The target is guanylate kinase: MTKQGKLIIFSAPSGSGKTTIVHRILPQFPELQFSVSATSRAMRPGETNGKDYYFLSAEQFKSYRDQGKFLEWEEVYKDQFYGTLLSELDRIWAMGKHVVFDVDVKGGLNIKRQFPDKALAVFIQPPSVEELKNRLLKRGTETEESLKKRVGKAEEEMEYAPQFDKIIVNDDLEKAVEETRRTIREFLGN

The starting antibody Fv, with its heavy (HC) and light (LC) chains each numbered sequentially, is: VH: EVKLEESGGGLVQPGGSMKLSCATSGFKFSFTQMDWVRQSPEKGLEWVAEILTELNSYATYYAESVKGRFTISRDDSKRRVYLQMNTLRAEDTGIYYCTGLEQRPFYDVYWGQGTLVTVSA VL: DVVMTQTPLSLPVSLGNQASISCRSSQSLVDVLGEINLHWYLQKPGQSPKLLIYKGAFRASGVPDRFSGSGSGTDFTLKISRVEAEDLGVYFCSQNLQRPYTFGSGTKLEIK

All structures and effects described here come from computation, not from experiment.

The first mutant carries LC V32P, in CDR-L1, where the valine rests against target Q60 and Y64. After this substitution, the binder is predicted to hold the target far more loosely than the incumbent, here the starting design. No reliable binding pose emerges. Proline restricts the backbone and may distort the loop that meets Y64.

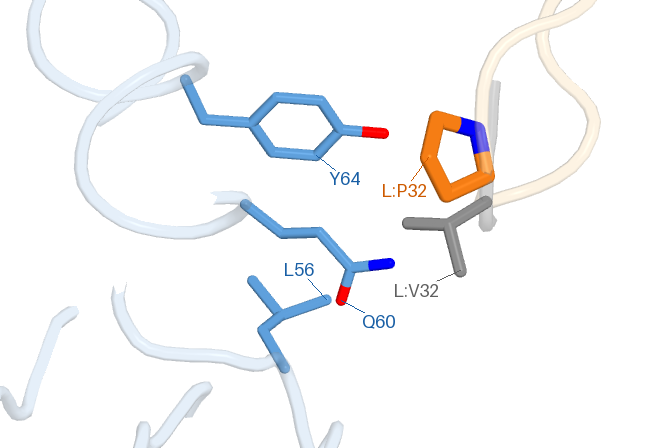
LC V32P beside target L56, Q60 and Y64, with the old side chain gray, the new one orange and target residues blue. The close-ups each come from a single predicted structure, whose polar contacts are dashed; the discussion ignores those that don't recur across predictions.

HC Q103N shortens a CDR-H3 glutamine that lies against target L86. The mutant's predicted affinity is far below the incumbent's, and its placement is uncertain. The amide is retained, which suggests that reach matters here.

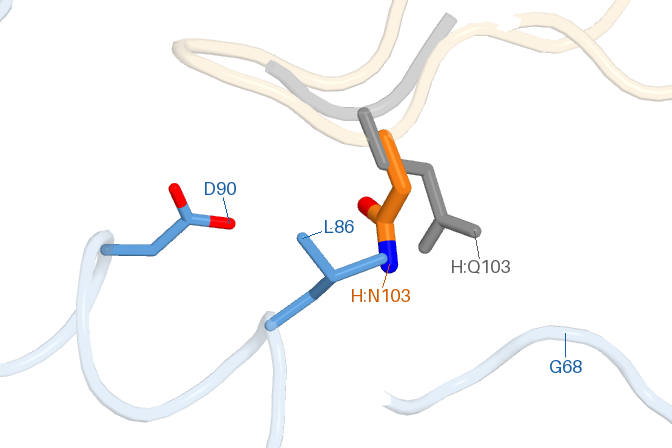
HC Q103N, laid onto the earlier design's pose, with target G68, L86 and D90.

HC F106S replaces a CDR-H3 ring that contacts target T2, K3, Q4, D90 and W93, while its backbone hydrogen-bonds to D90. The mutant is predicted to perform worse than the incumbent. Serine makes no lasting contact, and HC P105 loses target W93, although HC Y61 gains target D66. A small, flexible residue probably leaves the loop tip poorly supported.

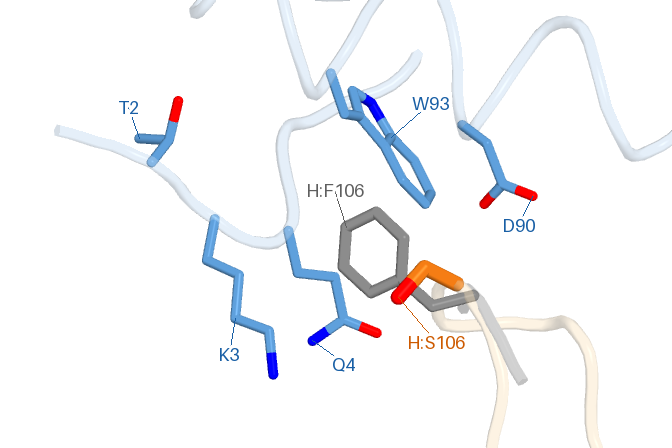
HC F106S with target T2, K3, Q4, D90 and W93.

HC L52H is paired with LC L97G. The first leucine, in CDR-H2, leans on target D66; the second, in CDR-L3, only grazes target Q67. With both substitutions, the modelled hold is much looser than the incumbent's. There is no dependable pose, and this mutant alone cannot separate a polar ring's effect from that of a deleted side chain.

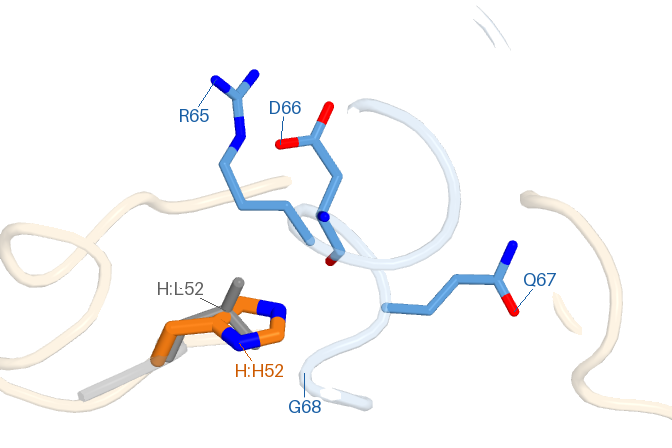
HC L52H with target R65, D66, Q67 and G68.

HC F31L removes a CDR-H1 ring lying against target R113 and Q114. Computed affinity falls far below that of the incumbent, and the complex cannot be placed with confidence. Leucine is still hydrophobic, so the missing feature may be a flat face to lay along these long side chains.

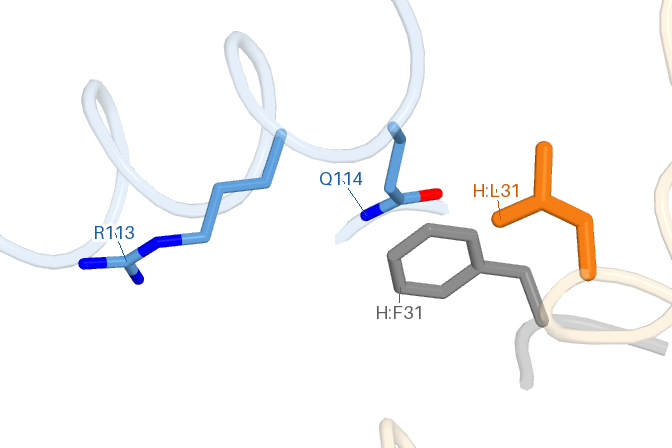
HC F31L with target R113 and Q114.

LC V32D puts a carboxylate in place of the valine touching target Q60 and Y64. This mutant is expected to perform far worse than the incumbent and has no settled pose. Covering a charge against tyrosine is likely to be costly. Together with the proline result, this suggests a need for a nonpolar side chain on an ordinary backbone.

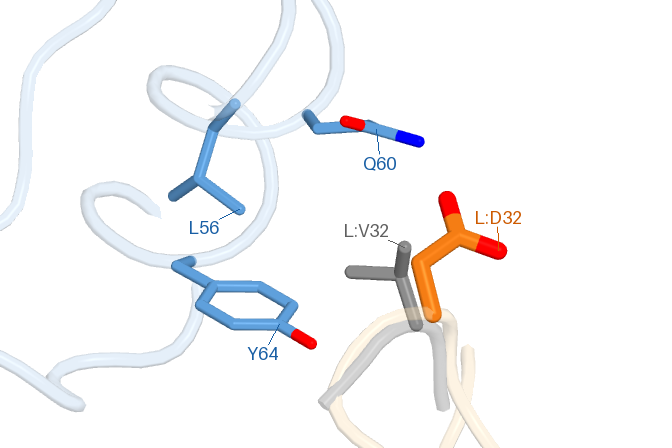
LC V32D, laid onto the earlier design's pose, with target L56, Q60 and Y64.

HC L52H is next made alone, replacing the leucine against target D66. The binder is predicted to grip far more loosely than the incumbent, again without a reliable pose. Histidine thus suffices for a large loss, leaving the effect of LC L97G unknown. Its rigid, polar ring may fit badly where an aliphatic chain sits.

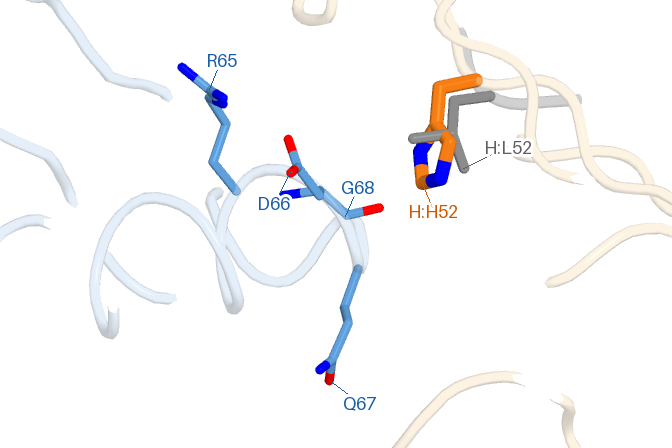
HC L52H with target R65, D66, Q67 and G68.

HC F106P exchanges the phenylalanine spanning target T2, K3, Q4, D90 and W93 for proline. Predicted affinity is higher than the incumbent's, and the substitution is carried forward. Proline itself only brushes target Q4, but its neighbors rearrange. HC Q103 leaves target L86 and hydrogen-bonds to the backbone of Q67 and G68. HC P105 trades packing on target Q4 for L89, and HC R104 loses its hydrogen bond to target Q114. Since serine also gives up the ring's contacts yet fares worse, the benefit probably comes from proline shaping the loop.

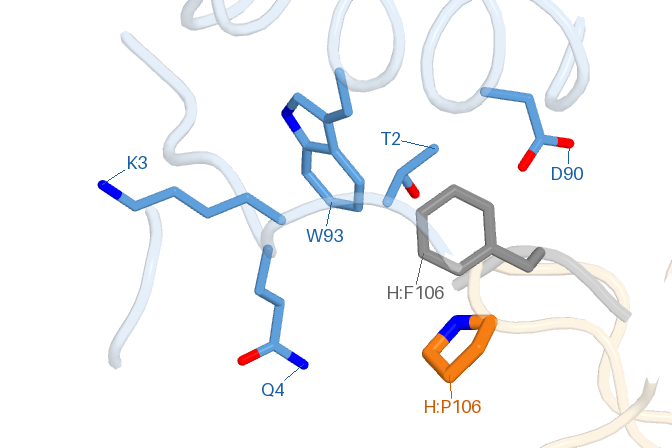
HC F106P with target T2, K3, Q4, D90 and W93.

On this background, HC L52M and HC Q103N change the leucine against target D66 and the glutamine bonded to the backbone of target Q67 and G68. The mutant is predicted to perform far worse than the incumbent. Methionine lightly touches target D66, Q67 and G68, while asparagine keeps the bond to G68 but not to Q67. HC Y107 gains packing and a hydrogen bond at target D90, but HC P105 loses D90 and LC L33 loses target L56. The shorter amide is a plausible cause, though the pair does not isolate it.

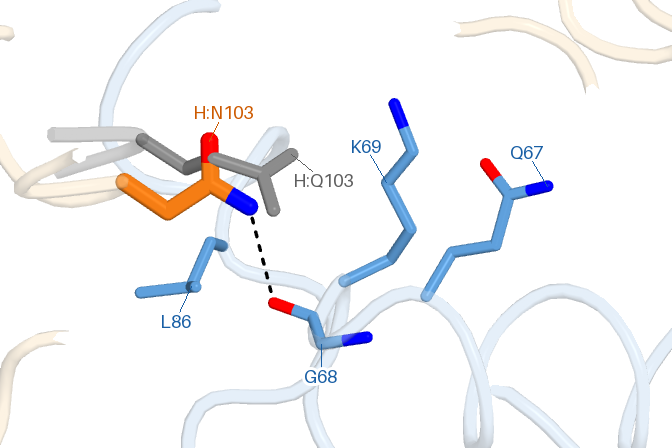
HC Q103N with target Q67, G68, K69 and L86.

HC Q103N alone now alters the glutamine that reaches the backbone of target Q67 and G68. The computed hold is far looser than the incumbent's, and no convincing pose is found. Shortening this side chain is therefore enough for a large predicted loss, with either phenylalanine or proline at HC 106.

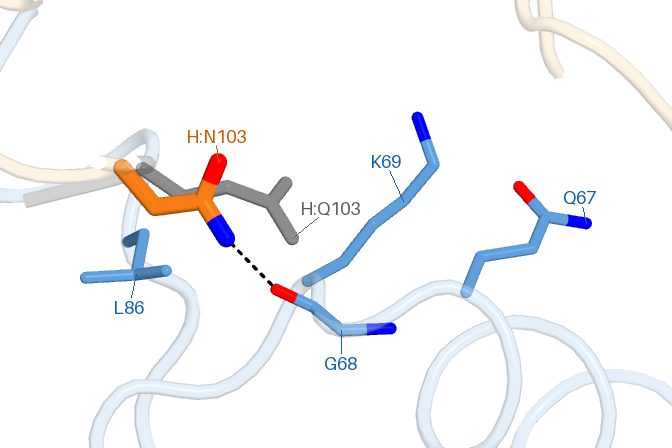
HC Q103N with target Q67, G68, K69 and L86.

HC F31I and HC L55P replace the ring on target R113 and Q114 and a CDR-H2 leucine on target W73. Expected affinity is much lower than the incumbent's, with the pose unresolved. Isoleucine lacks an aromatic face, as leucine did at HC 31, and proline could bend CDR-H2 away from W73. Either or both may be responsible.

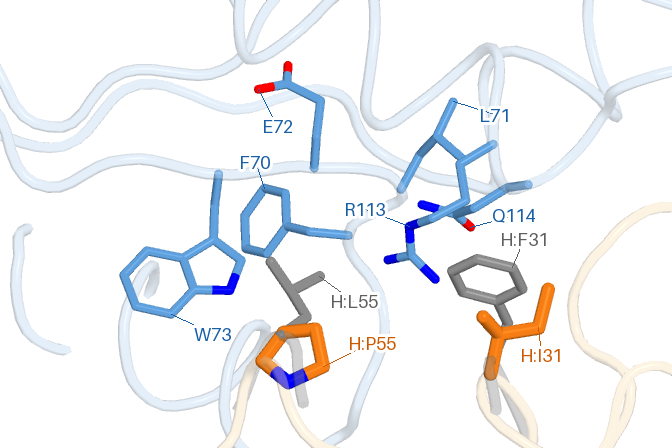
HC F31I and HC L55P with target F70, L71, E72, W73, R113 and Q114.

HC L52M is combined with LC A57S. The leucine touches target D66, whereas the CDR-L2 alanine has no persistent target contact. The mutant is predicted to outperform the incumbent, and both substitutions are kept. Methionine skims target D66, Q67 and G68, and serine stays clear of the target. A flexible chain may suit this surface better than histidine's ring, but the contacts do not explain the gain, and neither substitution can be credited alone.

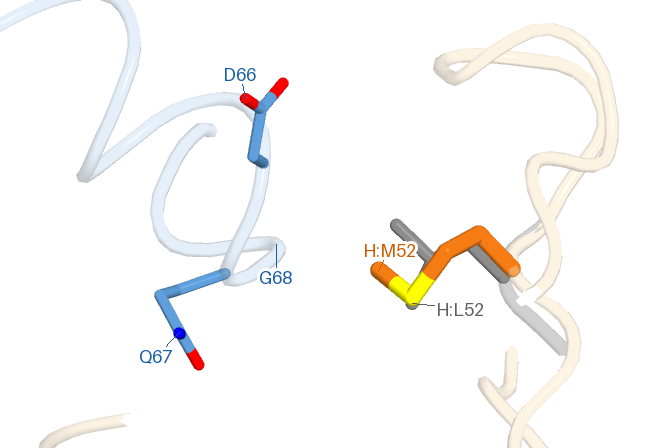
HC L52M with target D66, Q67 and G68.

LC L33Y enlarges a CDR-L1 leucine that now nestles against target L56, Y64 and L85, its backbone hydrogen-bonded to Y64. After the substitution, the binder is expected to hold on far more loosely than the incumbent. No trustworthy pose results. Tyrosine is probably too bulky for this hydrophobic patch.

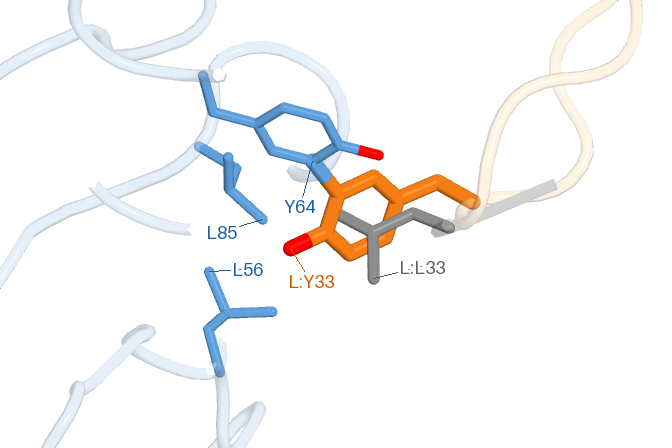
LC L33Y with target L56, Y64 and L85.

HC Q103L removes the amide that bonds to the backbone of target Q67 and G68. Modelled affinity is far lower than the incumbent's. Leucine makes only glancing contact with target G68 and L86. HC R104 bonds to the target Q114 backbone but leaves L86, and HC Y107 picks up target L86 and D90. LC L33 loses target L56, and LC E35 loses its salt bridge to target K69. Read alongside asparagine, the result suggests that this position needs both length and hydrogen bonding.

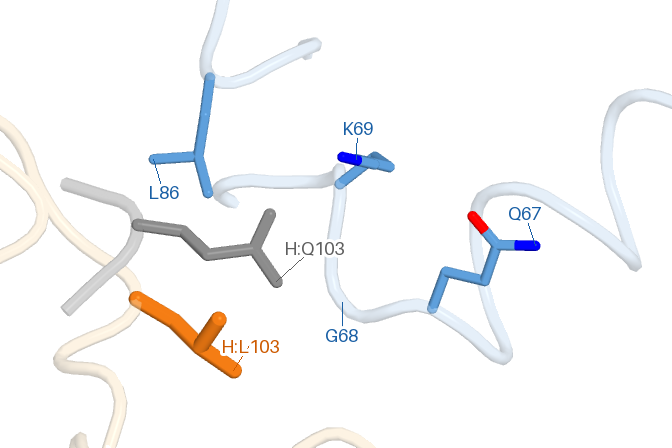
HC Q103L with target Q67, G68, K69 and L86.

LC L33S and LC N96S shrink the leucine on target L56, Y64 and L85 and a CDR-L3 asparagine that grazes target Q67. The mutant is predicted to perform much worse than the incumbent. LC S33 has no stable contact, while LC S96 still grazes Q67. The LC L97 backbone gains a hydrogen bond to target Q67 as LC Y101 loses its own, and HC R104 bonds to the target Q114 backbone. Uncovering the hydrophobic patch is the likelier cause, although the substitutions are not separated.

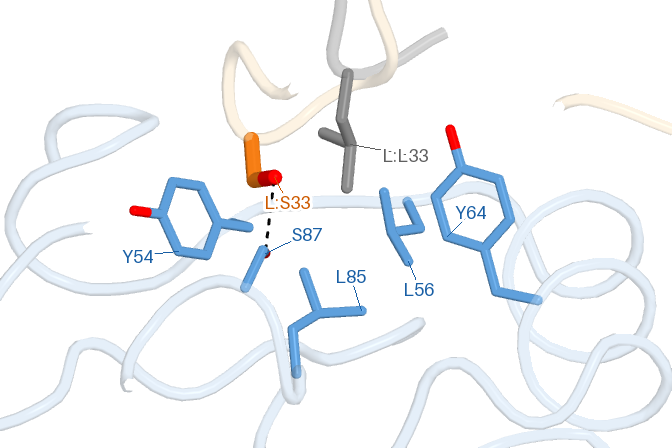
LC L33S with target Y54, L56, Y64, L85 and S87.

HC K28Y replaces a CDR-H1 lysine that bonded to the target Q114 backbone at the start but now only brushes Q114 and P116. The binder is predicted to hold about as tightly as the incumbent, which is retained. Tyrosine finds no lasting contact, and HC R104 gains a bond to the target Q114 backbone. The position appears to be peripheral.

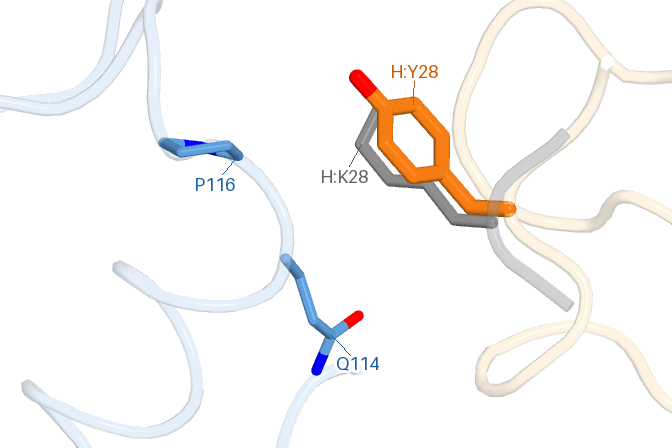
HC K28Y with target Q114 and P116.

The best design overall carries HC L52M, HC F106P and LC A57S. It has a confidently modelled interface and is predicted to bind far better than the starting design: VH: EVKLEESGGGLVQPGGSMKLSCATSGFKFSFTQMDWVRQSPEKGLEWVAEIMTELNSYATYYAESVKGRFTISRDDSKRRVYLQMNTLRAEDTGIYYCTGLEQRPPYDVYWGQGTLVTVSA VL: DVVMTQTPLSLPVSLGNQASISCRSSQSLVDVLGEINLHWYLQKPGQSPKLLIYKGSFRASGVPDRFSGSGSGTDFTLKISRVEAEDLGVYFCSQNLQRPYTFGSGTKLEIK

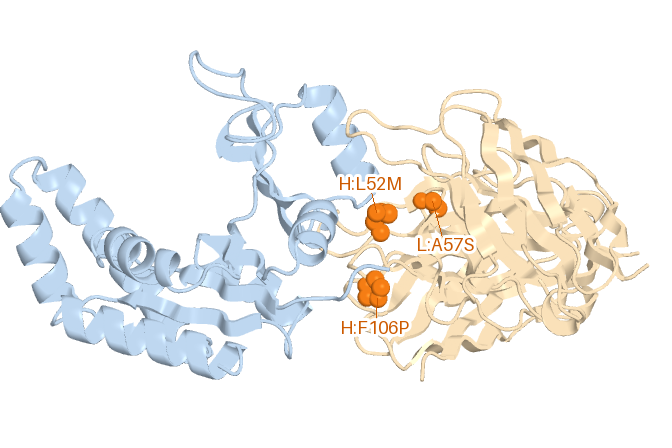
The whole final complex, with the target pale blue, the binder pale orange and side chains that differ from the start as orange spheres.

For this target, the predictions favor close-fitting nonpolar side chains around Y64: valine at LC 32, and leucine at LC 33 to reach L56 and L85 as well. They favor an aromatic ring at HC 31 against target R113 and Q114, and glutamine at HC 103, long enough to bond to the backbone of target Q67 and G68. Proline is preferred at HC 106, where it may help seat HC P105 on target L89, D90 and W93. HC 52 accepts a flexible nonpolar chain, leucine or methionine, while HC 28 tolerates change.

Other modelled contacts, not tested singly, complete the site. HC L55 covers target W73, and HC R104 lies on target L86 and F115. LC E35 and LC K55 form salt bridges with target K69 and D90, respectively. HC N56 and LC D31, N37, R99 and Y101 hydrogen-bond along the target segment from Y64 to K69.

The predictions disfavor proline or aspartate at LC 32, tyrosine and probably serine at LC 33, aliphatic replacements at HC 31, histidine at HC 52, serine at HC 106, and a shorter or nonpolar side chain at HC 103.